# Reshaping a nanobody against a PhnA family protein

The target is a PhnA family protein from the Terrabacteria group.

Target sequence: MDVRDANGNPLTDGDSVTVIKDLKVKGASGAIKQGTKVKNIRLVEGDHNIDCKVDGFGPMKLKSEFVKKL

Starting nanobody, numbered sequentially rather than by an antibody scheme: QVQLQESGGGLVQAGGSLRLSCTTSGLTPRTTSLSWFRQAPGEEREFVGAISLSSGSTDYADSVKGRFTISRDNAKNTFYLQMNSLKTEDTAVYYCAALEWDPSDDATLEFYWGQGTQVTVSS

Predicted starting complex, target first:
């Protein structure tokens, strides 16, 4: 599968990325802030195509359009 | 809407073990993970651990690594927190939660919470 970051750069399993905008988290006291570093991503199928873990929130899937490759 | 209910809390002596259960219903394809959090009196709710619904991988807070284990029984729509080598600082209300992408807003996630179950670790 061809997965690209917000800048069009290709992503691969194991890449590190940063979140390019705040992601609101309802039901919690905080947000996933722009600039949050996410290491060791895994590409998966579907709309939310980045399987990862985010400190304080745990594992989740993100959209590749909301991240940029480091 | 996702619904979650915890059970299995109680009083246990330090060094003991306890298993919490969380029964889930209404999970959707937007649900990304199932989590355990805890809250001690006068403190903010603290991440304990979670399991990814896509990969099955687990993540734990440093304070519980090696002592707590999350597992799932999909046939029963239940996930568990096995707590071993309990310490008095593990005393808290334990919440299970589901993290889901908002269906109407691409940049918003939401936690759905259970009611909580009290765990008290005595010395």
């Amino acid at each position: 599968m061809d997965v690209r970051d917000a800048n069009g750069n290709p992503l691969t399993d194991g890449d590190s990325v940063t979140v390019i905008k705040d992601l609101k988290v309802k039901g919690a006291s905080g947000a996933i802030k722009q600039g949050t570093k996410v290491k060791n991503i895994r590409l998966v199928e579907g709309d939310h195509n980045i399987d990862c873990k985010v400190d304080g929130f745990g594992p989740m899937k993100l959209k590749s359009e909301f991240v940029k490759k480091l | 809407q996702v619904q979650l209910q915890e059970s299995g809390g109680g009083l246990v002596q330090a060094g003991g073990s306890l298993r919490l259960s969380c029964t889930t219903s209404g999970l959707t394809p937007r649900t990304t993970s199932l989590s355990w959090f805890r809250q001690a009196p006068g403190e903010e709710r603290e991440f304990v651990g979670a399991i990814s619904l896509s990969s099955g991988s687990t993540d734990y807070a440093d304070s519980v690594k090696g002592r707590f284990t999350i597992s799932r029984d999909n046939a029963k729509n239940t996930f568990y927190l096995q707590m071993n080598s309990l310490k008095t600082e593990d005393t808290a209300v334990y919440y299970c939660a589901a993290l889901e992408w908002d269906p109407s807003d691409d940049a918003t996630l939401e936690f759905y919470w259970g009611q909580g179950t009290q765990v008290t670790v005595s010395s």

Nothing here has been tested at the bench: every structure and every effect on binding is a model's prediction.

## Round 1: L109I

In the binder's CDR3, L109 makes backbone hydrogen bonds with target K24 and K26. Suppose it were isoleucine. Would the nanobody become a poorer binder?

Yes, the prediction is a poorer one, so the starting sequence remains the working design. I109 keeps the hydrogen bonds and adds packing against target V25 and M60, so the contacts do not explain the loss. Perhaps a side chain that branches so near the backbone fits awkwardly here.

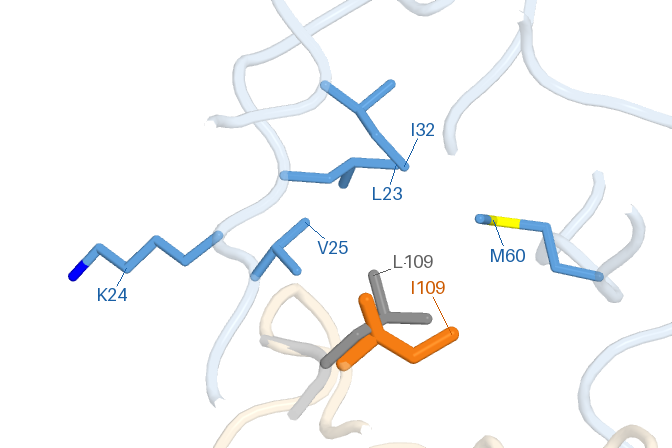
L109I near target L23, V25 and M60, with the old side chain gray, the new one orange and target residues blue. These views use one predicted model apiece and draw its polar contacts as dashes; the description keeps to bonds found in a majority of the models.

## Round 2: T108K

Next door, binder T108 rests against target K24 and K26. Does lysine here bring about stronger binding?

No, predicted binding weakens. K108 touches the same lysines, but the salt bridge from binder D102 to target K26 disappears. A longer side chain may crowd this spot, and its positive charge probably suits those neighbours poorly.

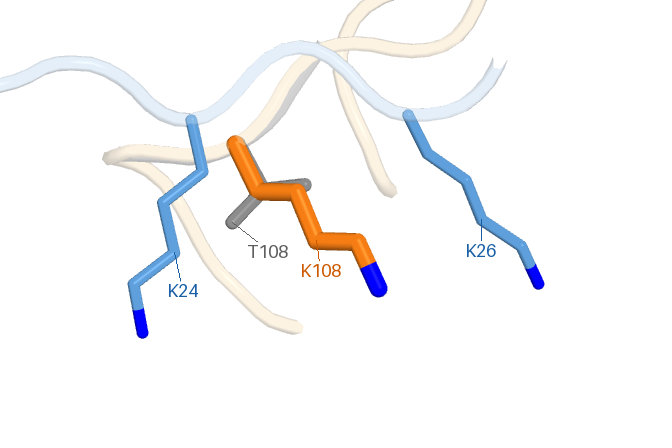
T108K beside target K24 and K26.

## Round 3: F111L

Binder F111, in CDR3, lies against target V25, A28 and F57 and makes a backbone hydrogen bond with K26. True or false: F111L strengthens binding.

False; computed binding is essentially unchanged, and phenylalanine stays. L111 no longer reaches A28 or F57, but it keeps the V25 contact and the backbone bond, which appear to be enough to hold the level.

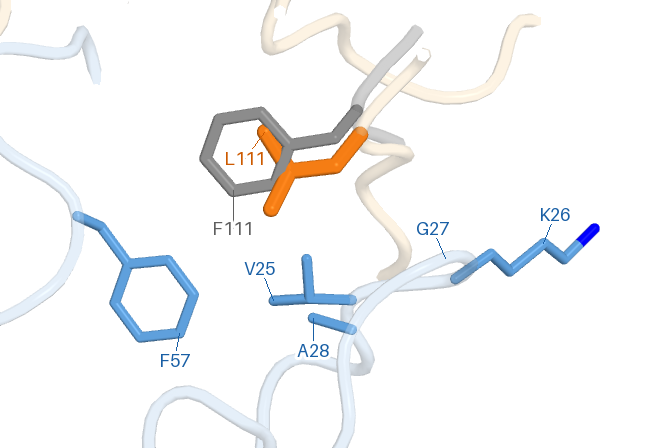
F111L with target V25, K26, A28 and F57.

## Round 4: I51N

In CDR2, binder I51 only grazes target P59. Tighter or looser binding after I51N?

Neither, really, in the model, and the substitution is dropped. N51 is just as marginal a neighbour of P59, which probably explains why going from hydrophobic to polar matters so little.

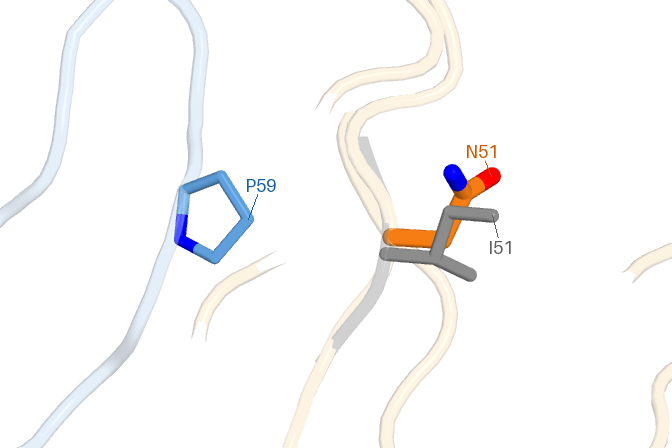
I51N near target P59.

## Round 5: A107P

Binder A107, in CDR3, engages the target through a backbone hydrogen bond with K24. Which better describes the A107P variant: a stronger binder than the working design, or a weaker one?

A weaker one, by prediction. P107 gains contact with target K21, L23 and F66, and binder L109 now touches target V25, but the bond to K24 is gone. Proline has no backbone NH to donate, and the added packing apparently cannot make up for that.

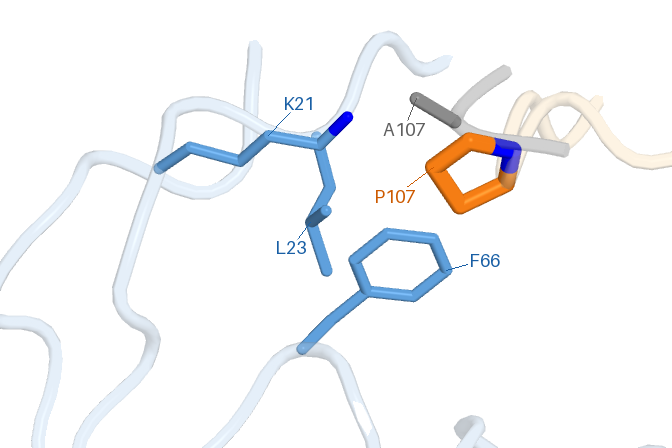
A107P with target K21, L23 and F66.

## Round 6: A107L

Now the same alanine, with its backbone bond to target K24, becomes leucine. Would this variant be preferred over the working design for engaging the target?

Yes, it is predicted to bind better, and A107L joins the working design. Like proline, L107 reaches target K21, L23 and F66, but it also preserves the bond to K24. Binder L109 settles against target L23 as well. The likely lesson is that added reach pays when the backbone pairing survives.

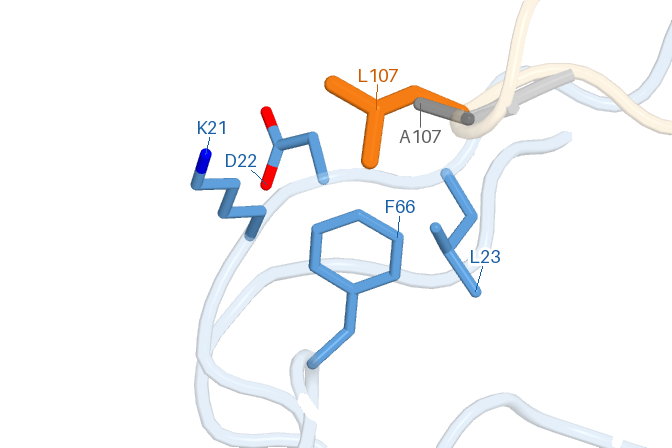
A107L with target K21, D22, L23 and F66.

## Round 7: T108Y

Suppose binder T108, which lies against target K24 and K26, were tyrosine. Would that make a poorer binder?

Yes, a far poorer one in the model. Y108 still touches both lysines and binder D106 gains packing against target K63, but binder L109 loses target L23. Since an uncharged ring fails as well as lysine, size may be the shared problem, with bulk disturbing how this stretch sits on the target.

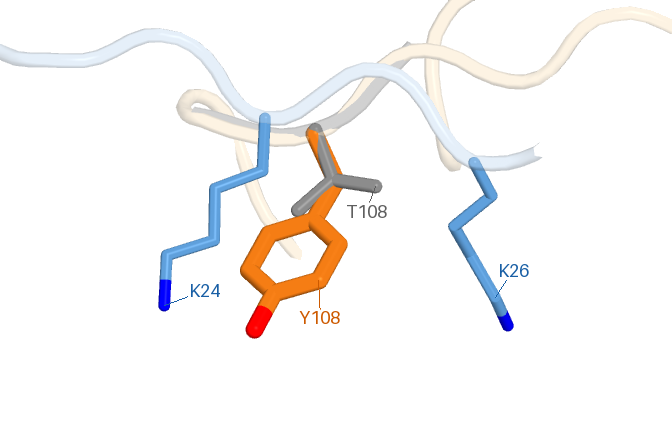
T108Y beside target K24 and K26.

## Round 8: S57I

Binder S57, in CDR2, just brushes target K53. Does S57I bring about stronger binding?

No; predicted binding matches the working design, which keeps its serine. I57 only skims target R42, K53 and P59, and a new hydrogen bond from binder S52 to target D51 brings no evident benefit. The position seems too peripheral for a hydrophobic side chain to bury much surface.

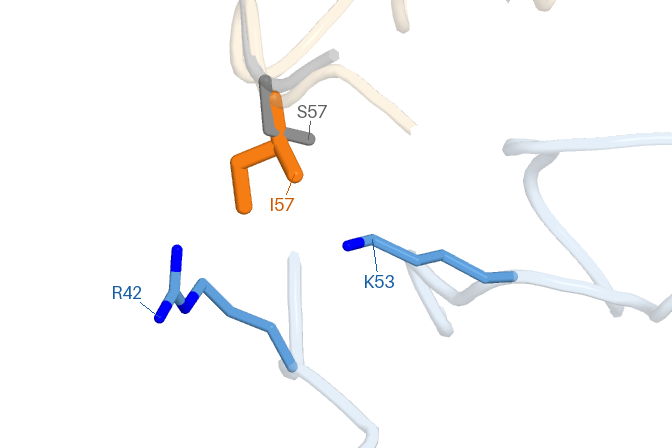
S57I near target R42 and K53.

## Round 9: F111Y

Binder F111 still contacts target V25, A28 and F57, with its backbone bonded to K26. True or false: F111Y strengthens binding.

True, modelled binding improves, and F111Y is carried forward alongside A107L. Y111 has the same partners as phenylalanine, while binder S33 stops packing against target P59 and binder L99 against target M60. These contacts do not account for the gain. The hydroxyl may suit a partly exposed site, but no new hydrogen bond appears.

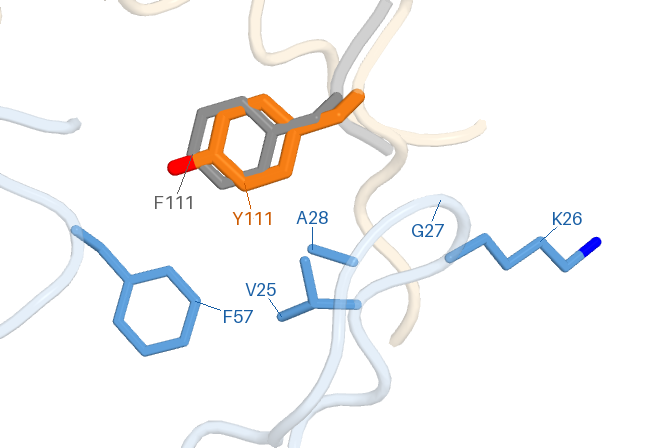
F111Y with target V25, K26, A28 and F57.

## Round 10: L109F

Binder L109 pairs its backbone with target K24 and K26. Tighter or looser after L109F?

Neither, according to the prediction, so leucine stays. F109 keeps the pairing and spreads across target L23, H48, M60, K61 and L62. Its neighbours adjust: binder W101 loses target L23, and binder T32, in CDR1, loses its hydrogen bond to the backbone of target K61. The ring's gains may simply be offset by what it displaces.

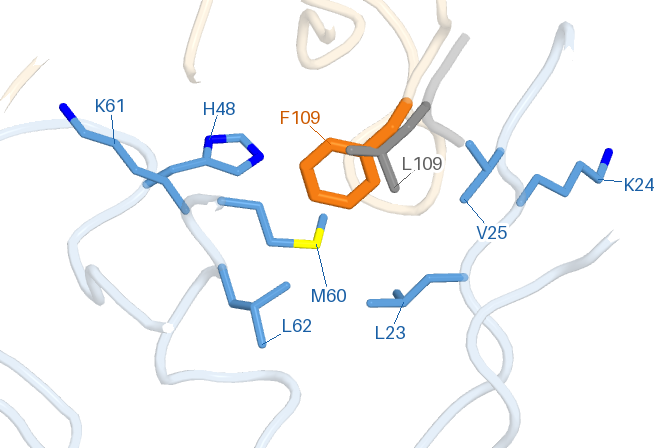
L109F among target L23, H48, M60, K61 and L62.

## Round 11: W101F

Binder W101, in CDR3, sits against target L23, H48 and L62 and hydrogen-bonds to the backbone of K61. Is the W101F variant a stronger binder than the working design, or a weaker one?

A weaker one is expected. F101 touches H48 and K61 but gives up L23, L62 and the hydrogen bond. Tryptophan offers both a broad ring and an NH donor, and this site probably uses both.

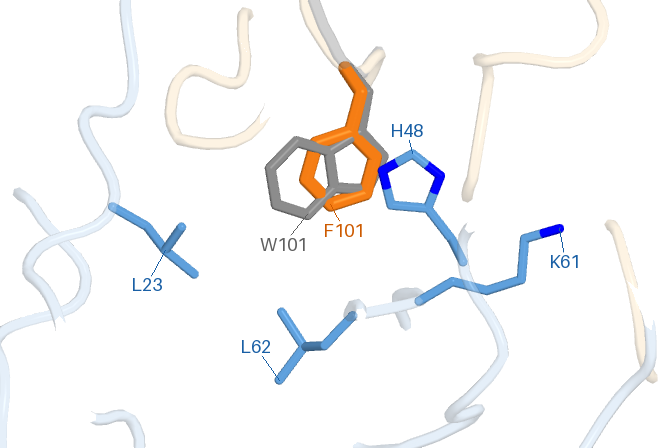
W101F with target L23, H48, K61 and L62.

## Round 12: D59R

Binder D59, in CDR2, touches target K53 and G58; in the starting model it also formed a salt bridge with K53. Would the D59R variant be preferred for engaging the target?

No, the working design is predicted to bind far better. R59 contacts target K53 and P59, bringing positive charge close to the lysine. The binder's framework residue F47 also loses target G56 and F57, and binder T32 loses its bond to target K61. Charge repulsion and extra bulk plausibly unsettle this side of the interface.

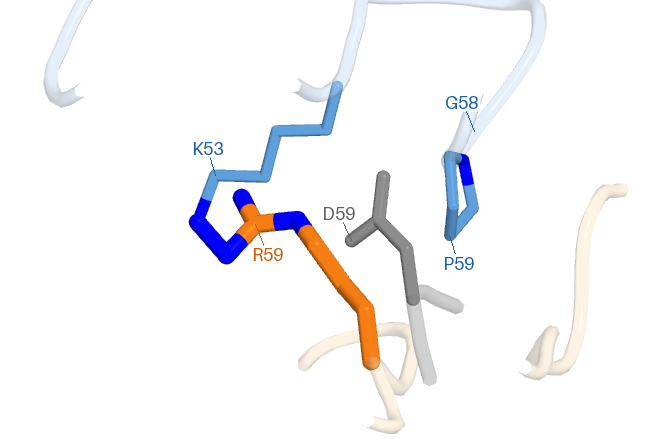
D59R with target K53, G58 and P59.

## Round 13: L109Q

Suppose binder L109, with its backbone bonds to target K24 and K26, were glutamine. Would the nanobody bind more poorly?

Yes, much more poorly in the model. The backbone bonds persist, but binder W101 and L107 both lose target L23, and binder T32 loses its bond to target K61. With phenylalanine tolerated and isoleucine unfavourable, the position seems to need a hydrophobic side chain of suitable shape to support the surrounding packing.

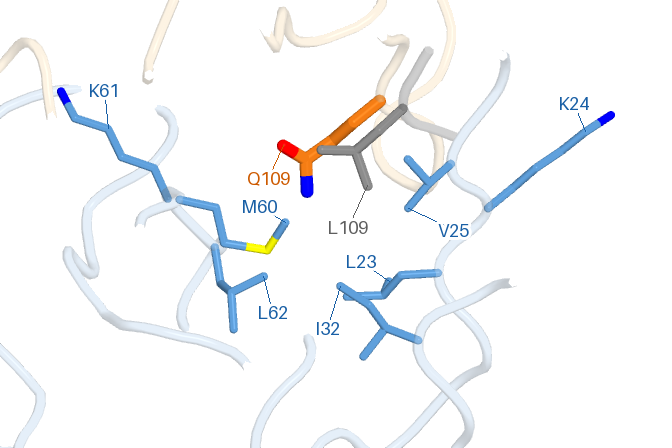
L109Q among target L23, K24, V25, M60 and L62.

## Round 14: D106P

Binder D106, in CDR3, forms a salt bridge with target K63 and touches F66, while lying near the like-charged E65. Does D106P bring about stronger binding?

No; computed binding stays level, and aspartate is kept. P106 has only a glancing contact with F66, and binder D102 regains its salt bridge to target K26. Removing an attraction and a repulsion together may roughly cancel out.

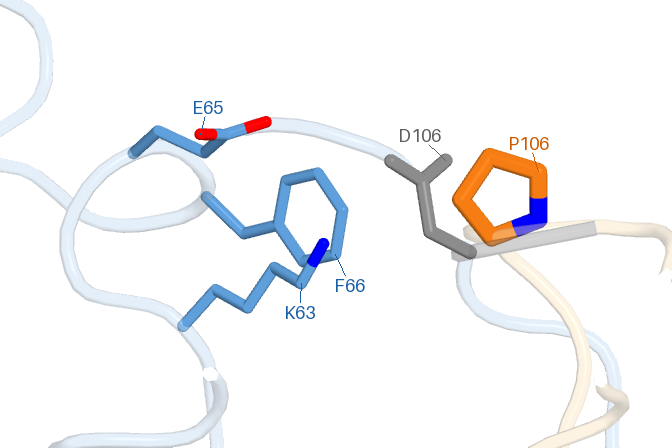
D106P near target K63, E65 and F66.

## Round 15: W101D

Consider again binder W101, with its packing against target L23, H48 and L62 and its bond to the K61 backbone. True or false: W101D strengthens binding.

False; predicted binding gets far weaker. D101 retains only H48, and binder T32 loses its hold on target M60 and K61. A returning salt bridge from binder D102 to target K26 does not rescue it. Phenylalanine at least kept a ring, whereas aspartate probably leaves a gap and puts charge beside hydrophobic residues.

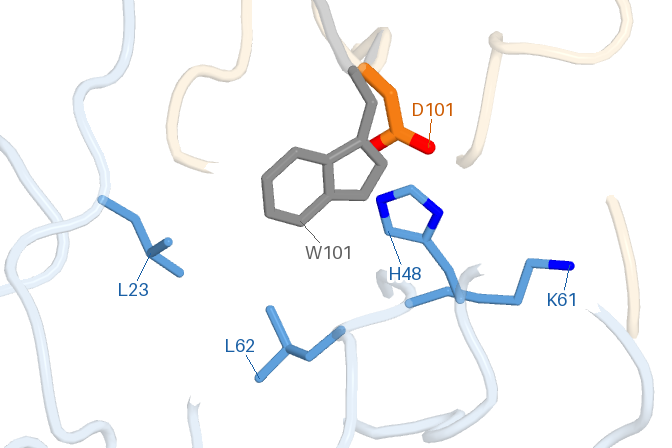
W101D with target L23, H48, K61 and L62.

## Round 16: S57I

This substitution returns, now in a design carrying Y111, where binder S57 lightly touches target K53 and P59. Tighter or looser this time?

Neither, the model says, and serine again stays. I57 makes the same faint contacts, consistent with a position at the rim of the interface.

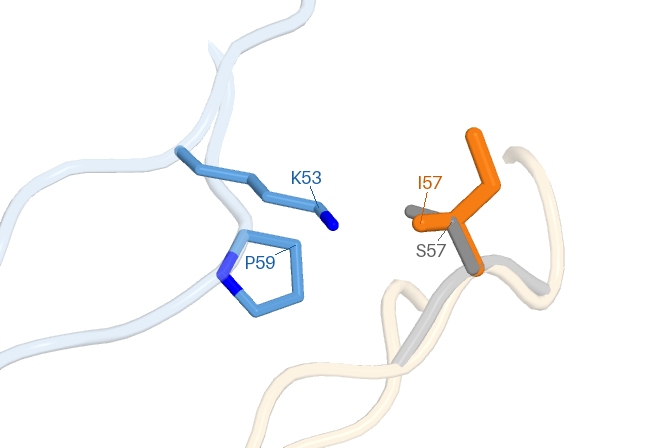
S57I near target K53 and P59.

## Round 17: D59H

Binder D59, against target K53 and G58, now becomes histidine. Which describes this variant: a stronger binder or a weaker one?

A weaker one, as modelled. H59 keeps G58 but loses K53, and binder F47 slips from target G56 and G58, although binder W101 gains a hydrogen bond to target H48. Mostly neutral histidine costs less than arginine did, which suggests that a small, negative side chain suits the neighbourhood of K53.

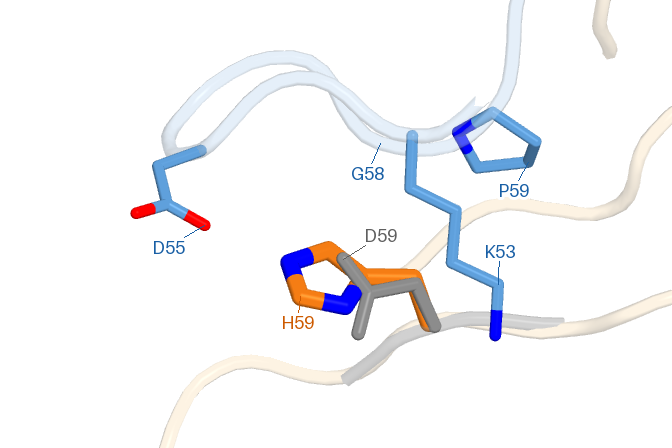
D59H with target K53, D55, G58 and P59.

## Round 18: L107D

Binder L107 lies against target K21, L23 and F66 and keeps its backbone bond to K24. Would the L107D variant be preferred for engaging the target?

No; neither is predicted to bind better, and leucine is retained. D107 gives up L23 and F66 but holds the backbone bond and forms a salt bridge with K21. Binder W101 trades target L23 for F66, and binder D102 pairs with target K26. Charge pairing can apparently stand in for hydrophobic packing here.

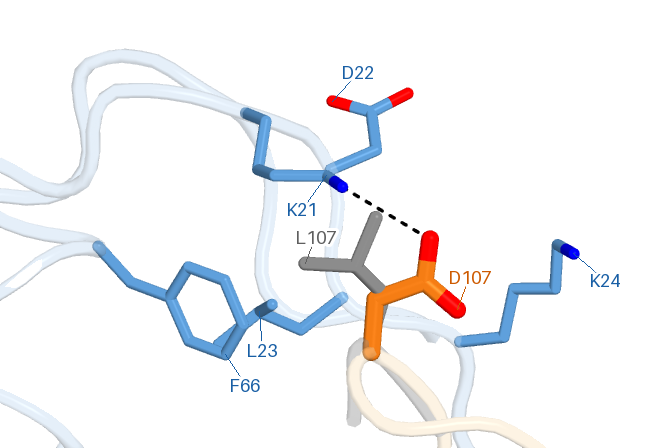
L107D with target K21, L23, K24 and F66.

## What this target wants

The best design is A107L/F111Y. It is predicted to bind far better than the starting nanobody, with moderate confidence in the modelled interface.

Final sequence: QVQLQESGGGLVQAGGSLRLSCTTSGLTPRTTSLSWFRQAPGEEREFVGAISLSSGSTDYADSVKGRFTISRDNAKNTFYLQMNSLKTEDTAVYYCAALEWDPSDDLTLEYYWGQGTQVTVSS

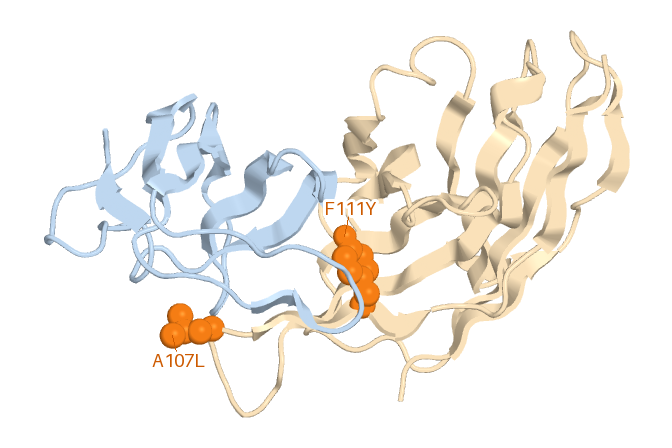
The final complex, with the target pale blue, the binder pale orange and the substituted side chains L107 and Y111 as orange spheres.

The predictions favour a CDR3 that pairs its backbone with target K24 and K26 through binder positions 107, 109 and 111. Position 107 does best with a free backbone NH and a side chain that reaches target K21, whether leucine or aspartate. Position 108 prefers small threonine, 109 takes leucine or phenylalanine, and 111 does best with tyrosine.

Beyond that stretch, the predictions favour tryptophan at binder position 101, against target L23, H48 and L62, and aspartate at 59, beside target K53. Binder positions 51, 57 and 106 tolerate the substitutions tried but gain nothing from them.

They argue against proline at binder position 107, long or bulky side chains at 108, isoleucine or glutamine at 109, smaller residues at 101, and histidine or especially arginine at 59. Extra contacts alone do not promise better predicted binding; they seem to help only when the backbone pairing and the neighbouring packing hold.